# Designing a minibinder against a YdhG-like protein

The target was the YdhG-like domain-containing protein from Hydrogenoanaerobacterium saccharovorans.

Target sequence: MITNPKEELRAYSEIDGEKGESMANNKLVDEYINSKESPQRDWLLLFIDYMRTNYPQIEETISYQMPTYILEKGKNRNYIAFGTPNTHFTLHTMDFDYIQKFHEQYPSSGKGKGCVNVDYSDGDMHKELLHSIDEIIKRHFNRQ

Starting binder: QNNNKIFAEFFAAAIVEGKLTYSEAMEYMLQMMKDGGITDPIDIAIELAKFEKALIEQLKEKLKELQ

Predicted starting complex, target first:
């Protein structure tokens, strides 16, 4: 019997990945999630579970008290980081062109060069942010 | 060891490549610190000073590599 998809993905990553294994979950990230209350914790759980499930090969760390996903270091460096200030969820990245387009489509997301803000009351934006994660990652690894 | 230094390297490279100005980097890092939950103004000032020192060191290294 298959126990759960996360354990199955780890086994596949260890066999098929260039490094031979998936990246381990960061315990400091788990501690940060557990230190938060609703709505911050609910948003963190959604996006961190999404990263762990769909991108287990991406390094998970913590920087400036934010869960951070390092897409690449060195010449083509990029990342995705999640912040939970009191009134809104934030997504940070170095894909500045994507963020600019997001602000143009959703002016309420702010004006930050590398970040977008989503009010916690705006649960409909979960899908848009998950889509943004996928697009940022696709753009990064398809970029030459 | 310290993942926070990685941001100084990332932003220094972006500055050298013309994708980010120094002022934009400092504003962005201030926002990241706030968004991460560092809300005490003294703590922010200390962390921002640490970041700026690391950023300058990275800029010096990257500019030497271009020589």
């Amino acid at each position: 019997m298959i126990t759960n998809p996360k354990e199955e993905l780890r086994a596949y990553s260890e066999i098929d990945g260039e490094k031979g294994e998936s990246m381990a979950n960061n315990k400091l990230v788990d501690e940060y999630i557990n230190s938060k209350e609703s709505p911050q914790r609910d948003w963190l759980l959604l996006f961190i579970d999404y990263m762990r499930t769909n991108y287990p090969q991406i390094e998970e760390t913590i920087s400036y008290q934010m869960p951070t996903y390092i897409l690449e270091k060195g010449k083509n460096r990029n990342y995705i980081a999640f912040g939970t200030p009191n009134t809104h969820f934030t997504l940070h990245t170095m894909d500045f062109d994507y963020i600019q387009k997001f602000h143009e489509q959703y002016p309420s997301s702010g004006k930050g060069k590398g970040c977008v803000n989503v009010d916690y009351s705006d649960g409909d934006m979960h899908k848009e942010l998950l889509h943004s994660i996928d697009e940022i990652i696709k753009r990064h690894f398809n970029r030459q | 060891q310290n993942n926070n230094k990685i941001f100084a390297e990332f932003f220094a490279a972006a500055i050298v490549e013309g994708k980010l100005t120094y002022s934009e980097a400092m504003e962005y890092m201030l926002q990241m610190m706030k968004d991460g939950g560092i809300t005490d103004p003294i703590d922010i000032a200390i962390e921002l000073a640490k970041f700026e020192k690391a950023l300058i060191e990275q800029l010096k290294e990257k500019l030497k590599e271009l020589q």

All structures and binding effects here were computed, and only experiments could confirm them.

## 1. Positions 24 and 32

The first variant changed E to Q at position 24 and M to Y at position 32, both in binder helix 2. E24 had rested against target K113, and M32 against target M66, Y79 and H92. Predicted affinity fell sharply relative to the starting design. No reliable bound arrangement emerged, so crowding by tyrosine and loss of charge beside K113 remained only possible explanations.

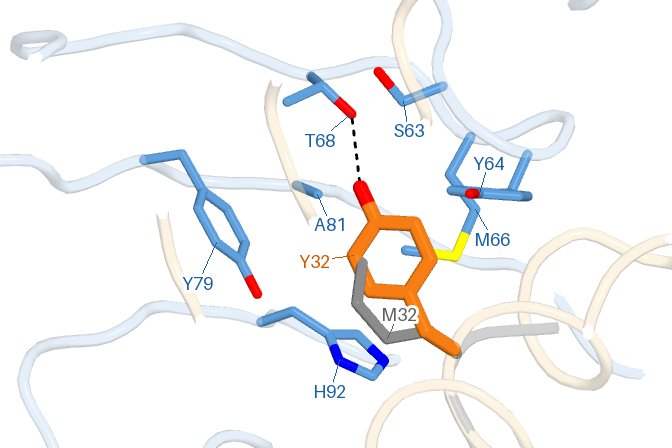
M to Y at position 32 near target M66, Y79 and H92, with the old side chain gray, the new one orange and target residues blue. Here and below, any dashes link polar atoms that lie close in one sampled model; a bond that most other predictions lack is treated as absent in the text.

## 2. Positions 7, 14 and 20

The changes were F to L at position 7, A to P at 14 and L to V at 20. In helix 1, F7 had contacted target S63, Y64, T68 and Y79, while A14 grazed target M94. The loop residue L20 had met target F96 and K113. Following these changes, the binder was predicted to bind far less tightly. Its placement was uncertain. Proline may have broken the helix, and both other side chains had shrunk.

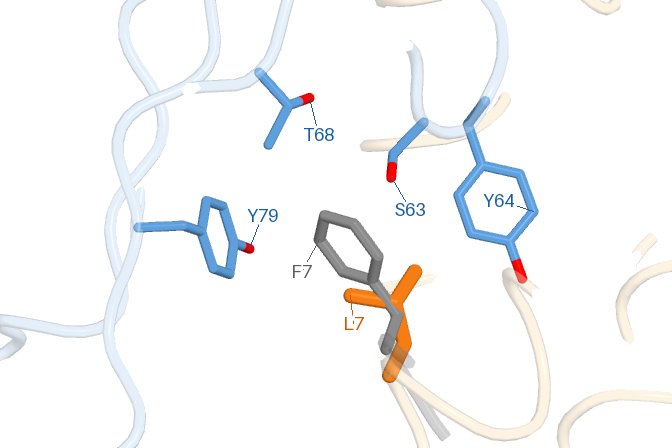
F to L at position 7, with target S63, Y64, T68 and Y79.

## 3. Positions 3 and 4

Early in helix 1, N became Q at position 3 and N became V at 4. N3 had only brushed target T61, I62 and S63, while N4 lay against target Y64. Modelled binding stayed about where it was. Q3 reached target S63 and Y64 and hydrogen-bonded to the Y64 backbone, but V4 hardly met Y64, so gain and loss may have cancelled.

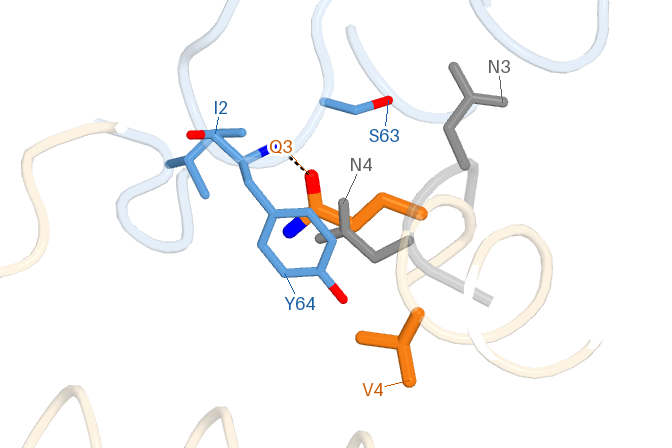
N to Q at position 3 and N to V at 4, with the old binder overlaid on the new pose beside target S63 and Y64.

## 4. Positions 32, 36 and 38

This variant changed M to E at position 32, G to Q at 36 and I to S at 38. M32 had contacted target M66, Y79 and H92, G36 had skimmed target Y64 through M66, and the loop residue I38 had touched target Q65. Its predicted affinity fell below that of the working design. E32 hydrogen-bonded to target H92 but lost Y79, Q36 made only glancing contact, and S38 made none that lasted. A charge probably suited the largely nonpolar patch around position 32 poorly.

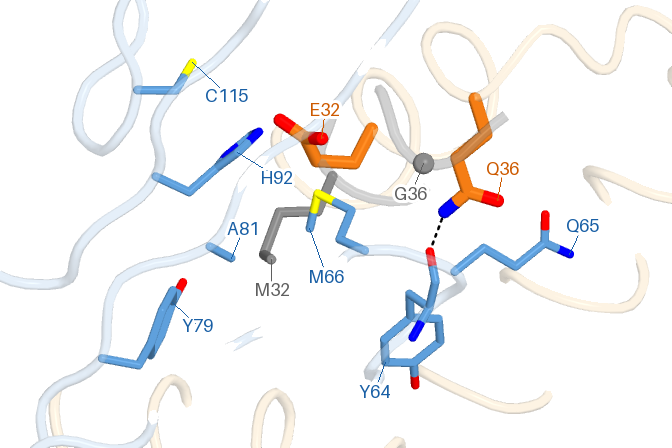
M to E at position 32 and G to Q at 36, with target Y64, Q65, M66, Y79 and H92.

## 5. Positions 4, 9 and 24

Here N became G at position 4, E became Q at 9 and E became H at 24. The old residues had touched target Y64, R77 (faintly) and K113, respectively. Afterward, the binder was expected to hold the target less tightly. The G4 backbone hydrogen-bonded to target Y64 and Q9 stayed marginal, but H24 left K113, and binder Y28 lost hydrogen bonds to target Y79 and T93. Removing two acids near basic target residues may have contributed.

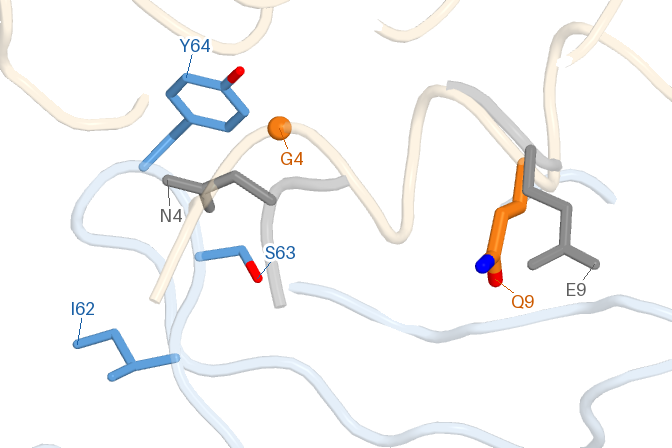
N to G at position 4 and E to Q at 9, with target I62, S63 and Y64.

## 6. Positions 3, 4 and 6

Helix 1 received N to D at position 3, N to S at 4 and I to L at 6. N3 had brushed target T61 through S63, N4 had rested on target Y64, and I6 had grazed target I70. Computed binding went up, and this became the working design. D3 hydrogen-bonded to target S63 and the Y64 backbone, and L6 settled against target K73, although S4 scarcely reached Y64. The new contacts plausibly anchored the start of the helix, but no single change could be credited.

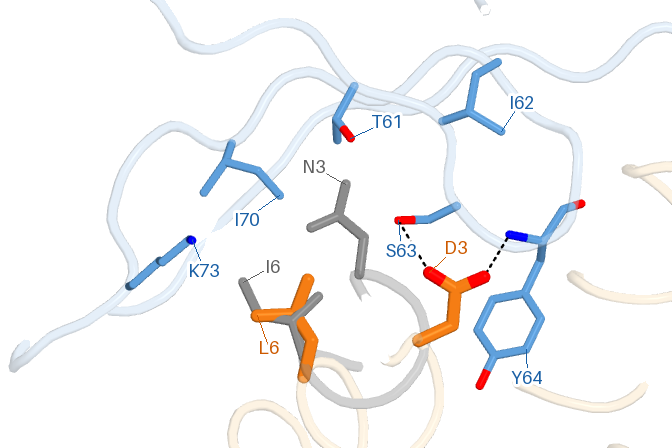
N to D at position 3 and I to L at 6, with target S63, Y64, I70 and K73.

## 7. Positions 10, 52 and 56

The changes were F to Q at position 10, E to L at 52 and I to P at 56. F10, in helix 1, had lain among target I70, K73, R77, Y79 and M94; the other two, in helix 3, had no lasting target contact. Predicted affinity fell relative to the working design. Q10 kept only R77 and Y79, while L52 and P56 stayed off the interface. Proline may have destabilized helix 3, so the decline could not be pinned on glutamine.

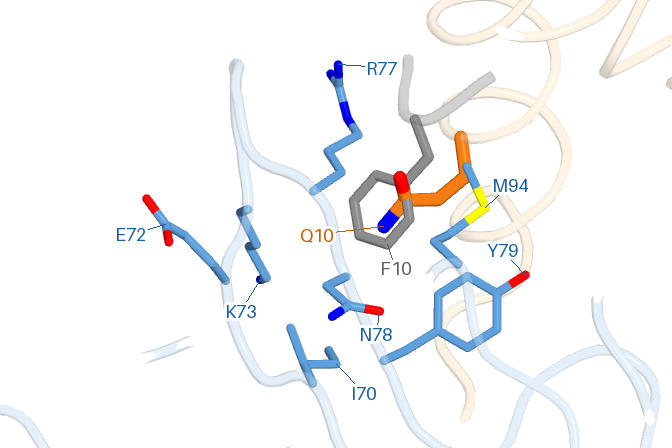
F to Q at position 10, with target I70, K73, R77, Y79 and M94.

## 8. Positions 19, 20 and 32

This variant changed K to M at position 19, L to M at 20 and M to A at 32. Both loop residues had contacted target F96, L20 also K113, and M32 had covered target M66, Y79 and H92. Following the changes, the binder was predicted to bind much less tightly. The new methionines preserved the loop's contacts, but A32 hardly reached the target. A gap left by the small alanine was a likely cause.

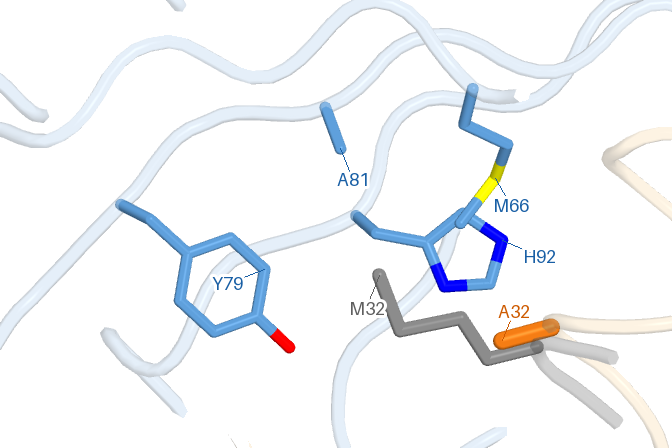
M to A at position 32, with target M66, Y79, A81 and H92.

## 9. Positions 10 and 19

F became W at position 10 and K became R at 19. F10 had touched target I70, K73, R77, Y79 and M94, and K19 target F96. Modelled binding stayed roughly put. W10 retained all those partners but K73, suggesting room for a larger ring. R19 added a hydrogen bond to the target M94 backbone but sat near positively charged target R77, which may have offset it.

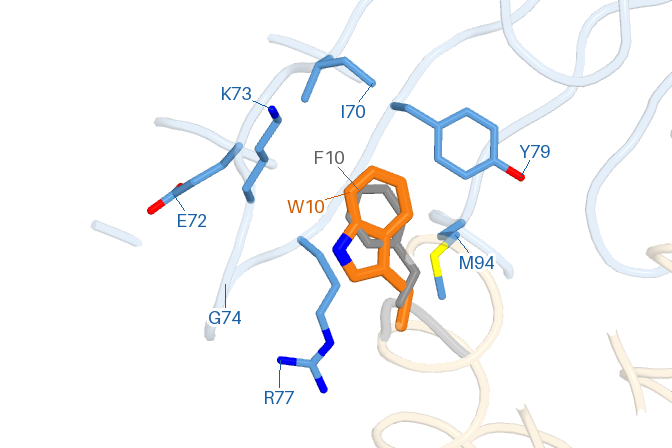
F to W at position 10, with target I70, K73, R77, Y79 and M94.

## 10. Positions 24 and 32

Helix 2 received E to Y at position 24 and M to L at 32. E24 had lain against target K113, and M32 against target M66, Y79 and H92. For this variant, predicted affinity dropped below the working design's. Y24 hydrogen-bonded to the K113 backbone but offered no negative charge, and L32 traded target Y79 for Y64. Branched leucine may have fitted less well than flexible methionine.

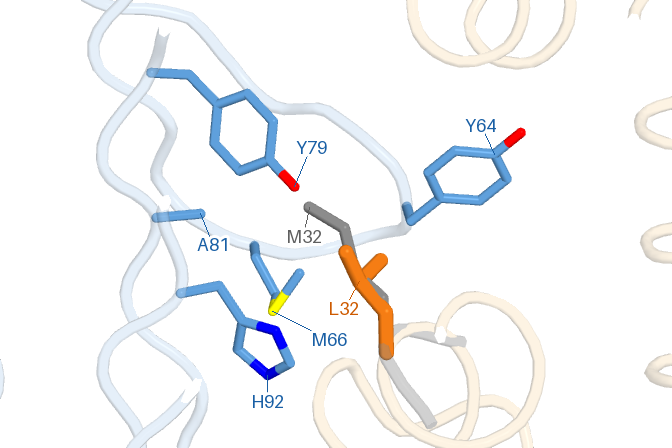
M to L at position 32, with target Y64, M66, Y79 and H92.

## 11. Positions 10, 28 and 39

The changes were F to Q at position 10, Y to M at 28 and T to D at 39. F10 had contacted target I70, K73, R77, Y79 and M94. Y28, in helix 2, had touched target Y79, F96 and G114 and hydrogen-bonded to Y79 and the T93 backbone. The loop residue T39 had no steady partner. With these changes, the binder was predicted to bind more tightly, and all three were carried forward. Q10 kept only R77, M28 kept F96 and G114, and D39 stayed clear, while binder F11 gained target Y79. The contacts, mostly losses, did not explain the improvement.

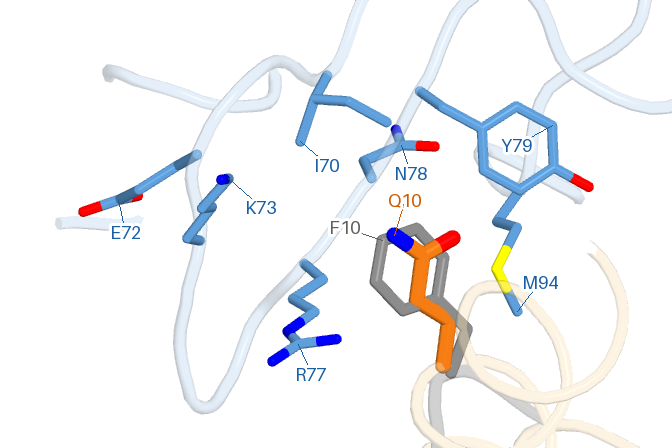
F to Q at position 10, with target K73, R77, Y79 and M94.

## 12. Positions 20, 24 and 38

Here L became F at position 20, E became H at 24 and I became K at 38. L20 had contacted target F96 and K113, E24 had formed a salt bridge with K113, and I38 had skimmed target Y64 and Q65. Computed binding went down. F20 added target M94 and K38 remained peripheral, but H24 could not keep the salt bridge, a plausible source of the decline.

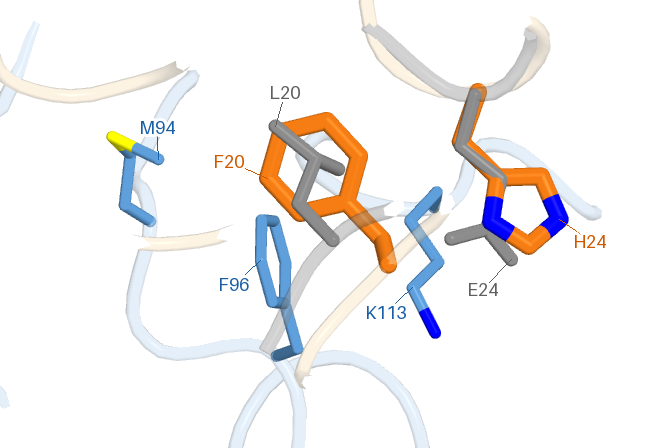
L to F at position 20 and E to H at 24, with target M94, F96 and K113.

## 13. Positions 24, 28 and 32

Helix 2 received E to D at position 24, M to L at 28 and M to F at 32. E24 had paired with target K113, M28 had touched target F96 and G114, and M32 target M66, Y79 and H92. Predicted affinity fell against the working design. D24 and L28 kept those contacts, and F32 added target Y64 and A81. Lost contacts therefore offered no explanation, though the stiffer or shorter side chains may have strained the fit.

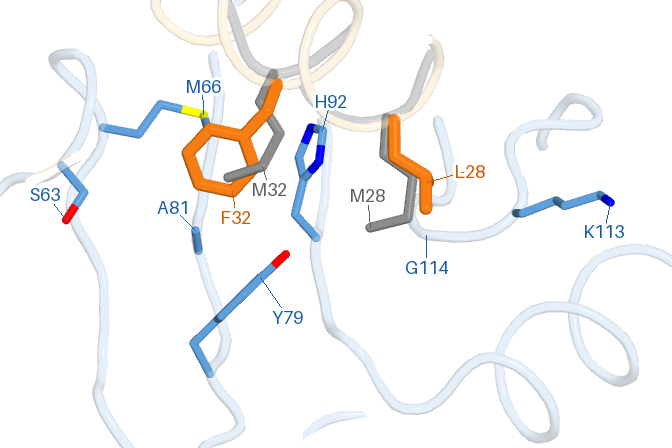
M to F at position 32 and M to L at 28, with target M66, Y79, H92, K113 and G114.

## 14. Positions 20 and 24

This variant changed L to I at position 20 and E to P at 24. L20 had rested on target F96 and K113, and E24 had been salt-bridged to K113. Afterward, the binder was expected to bind far less tightly. The complex could not be modelled with confidence. Proline removed the charge and may have distorted helix 2, while isoleucine's own effect was unclear.

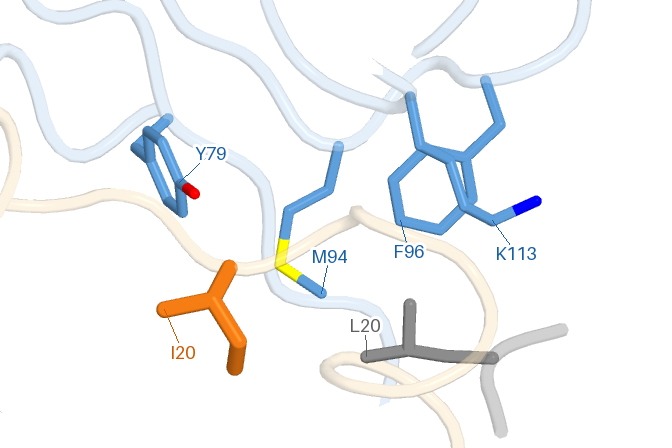
L to I at position 20, with the variant overlaid on the earlier design's pose beside target F96 and K113.

## 15. Positions 4, 17 and 33

S became Y at position 4, E became H at 17 and M became L at 33. S4 had hydrogen-bonded to target Y64 through backbone and side chain, E17 had no steady partner, and M33, in helix 2, had leaned on Y64. Modelled binding held about level. Y4 kept the backbone bond, H17 stayed free and L33 still met Y64, suggesting some tolerance at these positions.

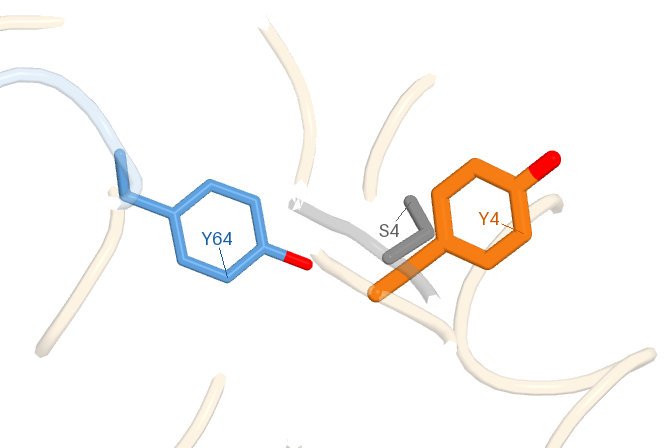
S to Y at position 4, with target Y64.

## 16. Positions 7 and 24

The changes were F to L at position 7 and E to D at 24. F7 had contacted target S63, Y64 and Y79, and E24 had paired with target K113. Relative to the working design, predicted affinity fell. L7 kept the same neighbours, D24 touched K113 without a salt bridge, and binder M28 lost target G114. Leucine may have filled the aromatic site less fully, and the shorter acid may have reached the lysine less reliably.

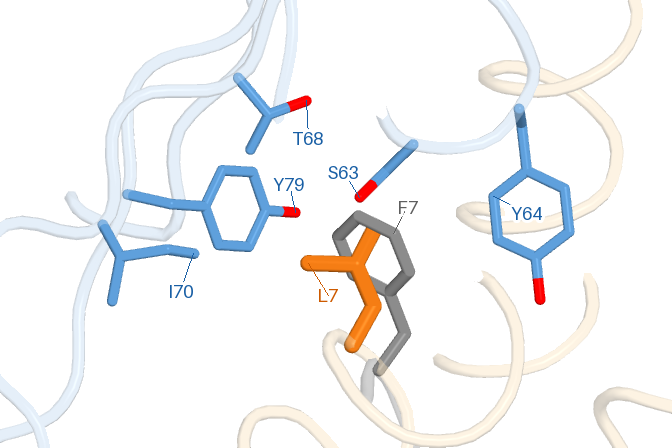
F to L at position 7, with target S63, Y64 and Y79.

## 17. Positions 10 and 60

Q became F at position 10 and K became I at 60. Q10 had touched only target R77, and K60, in helix 3, had no lasting contact. Following these changes, the binder was predicted to bind more tightly, and both were kept. F10 spread across target K73, R77, N78, Y79 and M94, while binder D3, L6 and A13 regained contacts with target S63, K73 and R77, respectively. The restored ring was the likelier cause, though I60 was not tested alone.

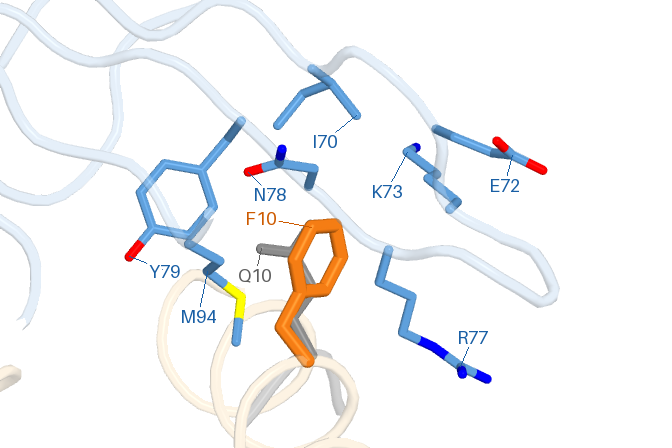
Q to F at position 10, with target K73, R77, N78, Y79 and M94.

## The resulting design

Variant 17 was the best overall, with a confidently modelled interface and predicted binding far above that of the start. It differed from the starting binder by D3, S4, L6, M28, D39 and I60.

Final sequence: QNDSKLFAEFFAAAIVEGKLTYSEAMEMMLQMMKDGGIDDPIDIAIELAKFEKALIEQLIEKLKELQ

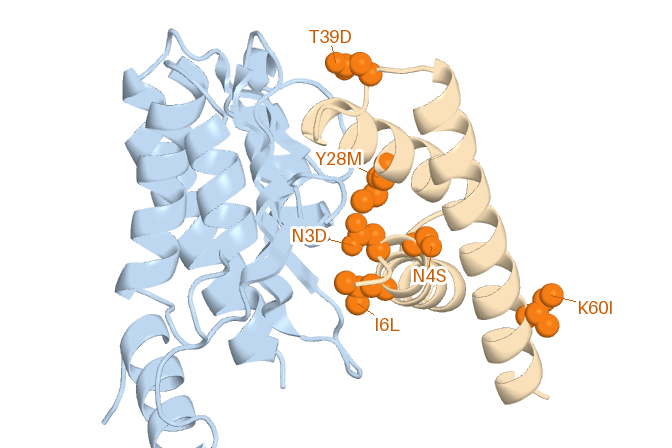
The final complex, with the target pale blue, the binder pale orange and side chains that differ from the start as orange spheres.

## What the target wants

The predictions favored a hydrophobic face built from binder helices 1 and 2. Phenylalanines at positions 7, 10 and 11 surrounded target Y79 and reached Y64 and M94, with tryptophan apparently tolerated at 10. Methionine suited position 32, against target M66, Y79 and H92, and position 28, against F96 and G114. Binder M29 and M33 covered target Y64, and L20 covered F96 and K113.

Around that face, the models favored glutamate at 24 to pair with target K113 and a hydrogen-bonding residue such as aspartate at 3, beside target S63 and Y64. Binder D35, never varied, hydrogen-bonded to target T90 and H92. Positions 4, 17 and 33 appeared more permissive.

The predictions argued against proline in the helices and against replacing F7, L20, E24 or M32. Every variant that did so had weaker predicted binding, even when contacts were added, although each carried several changes and none isolated a single cause.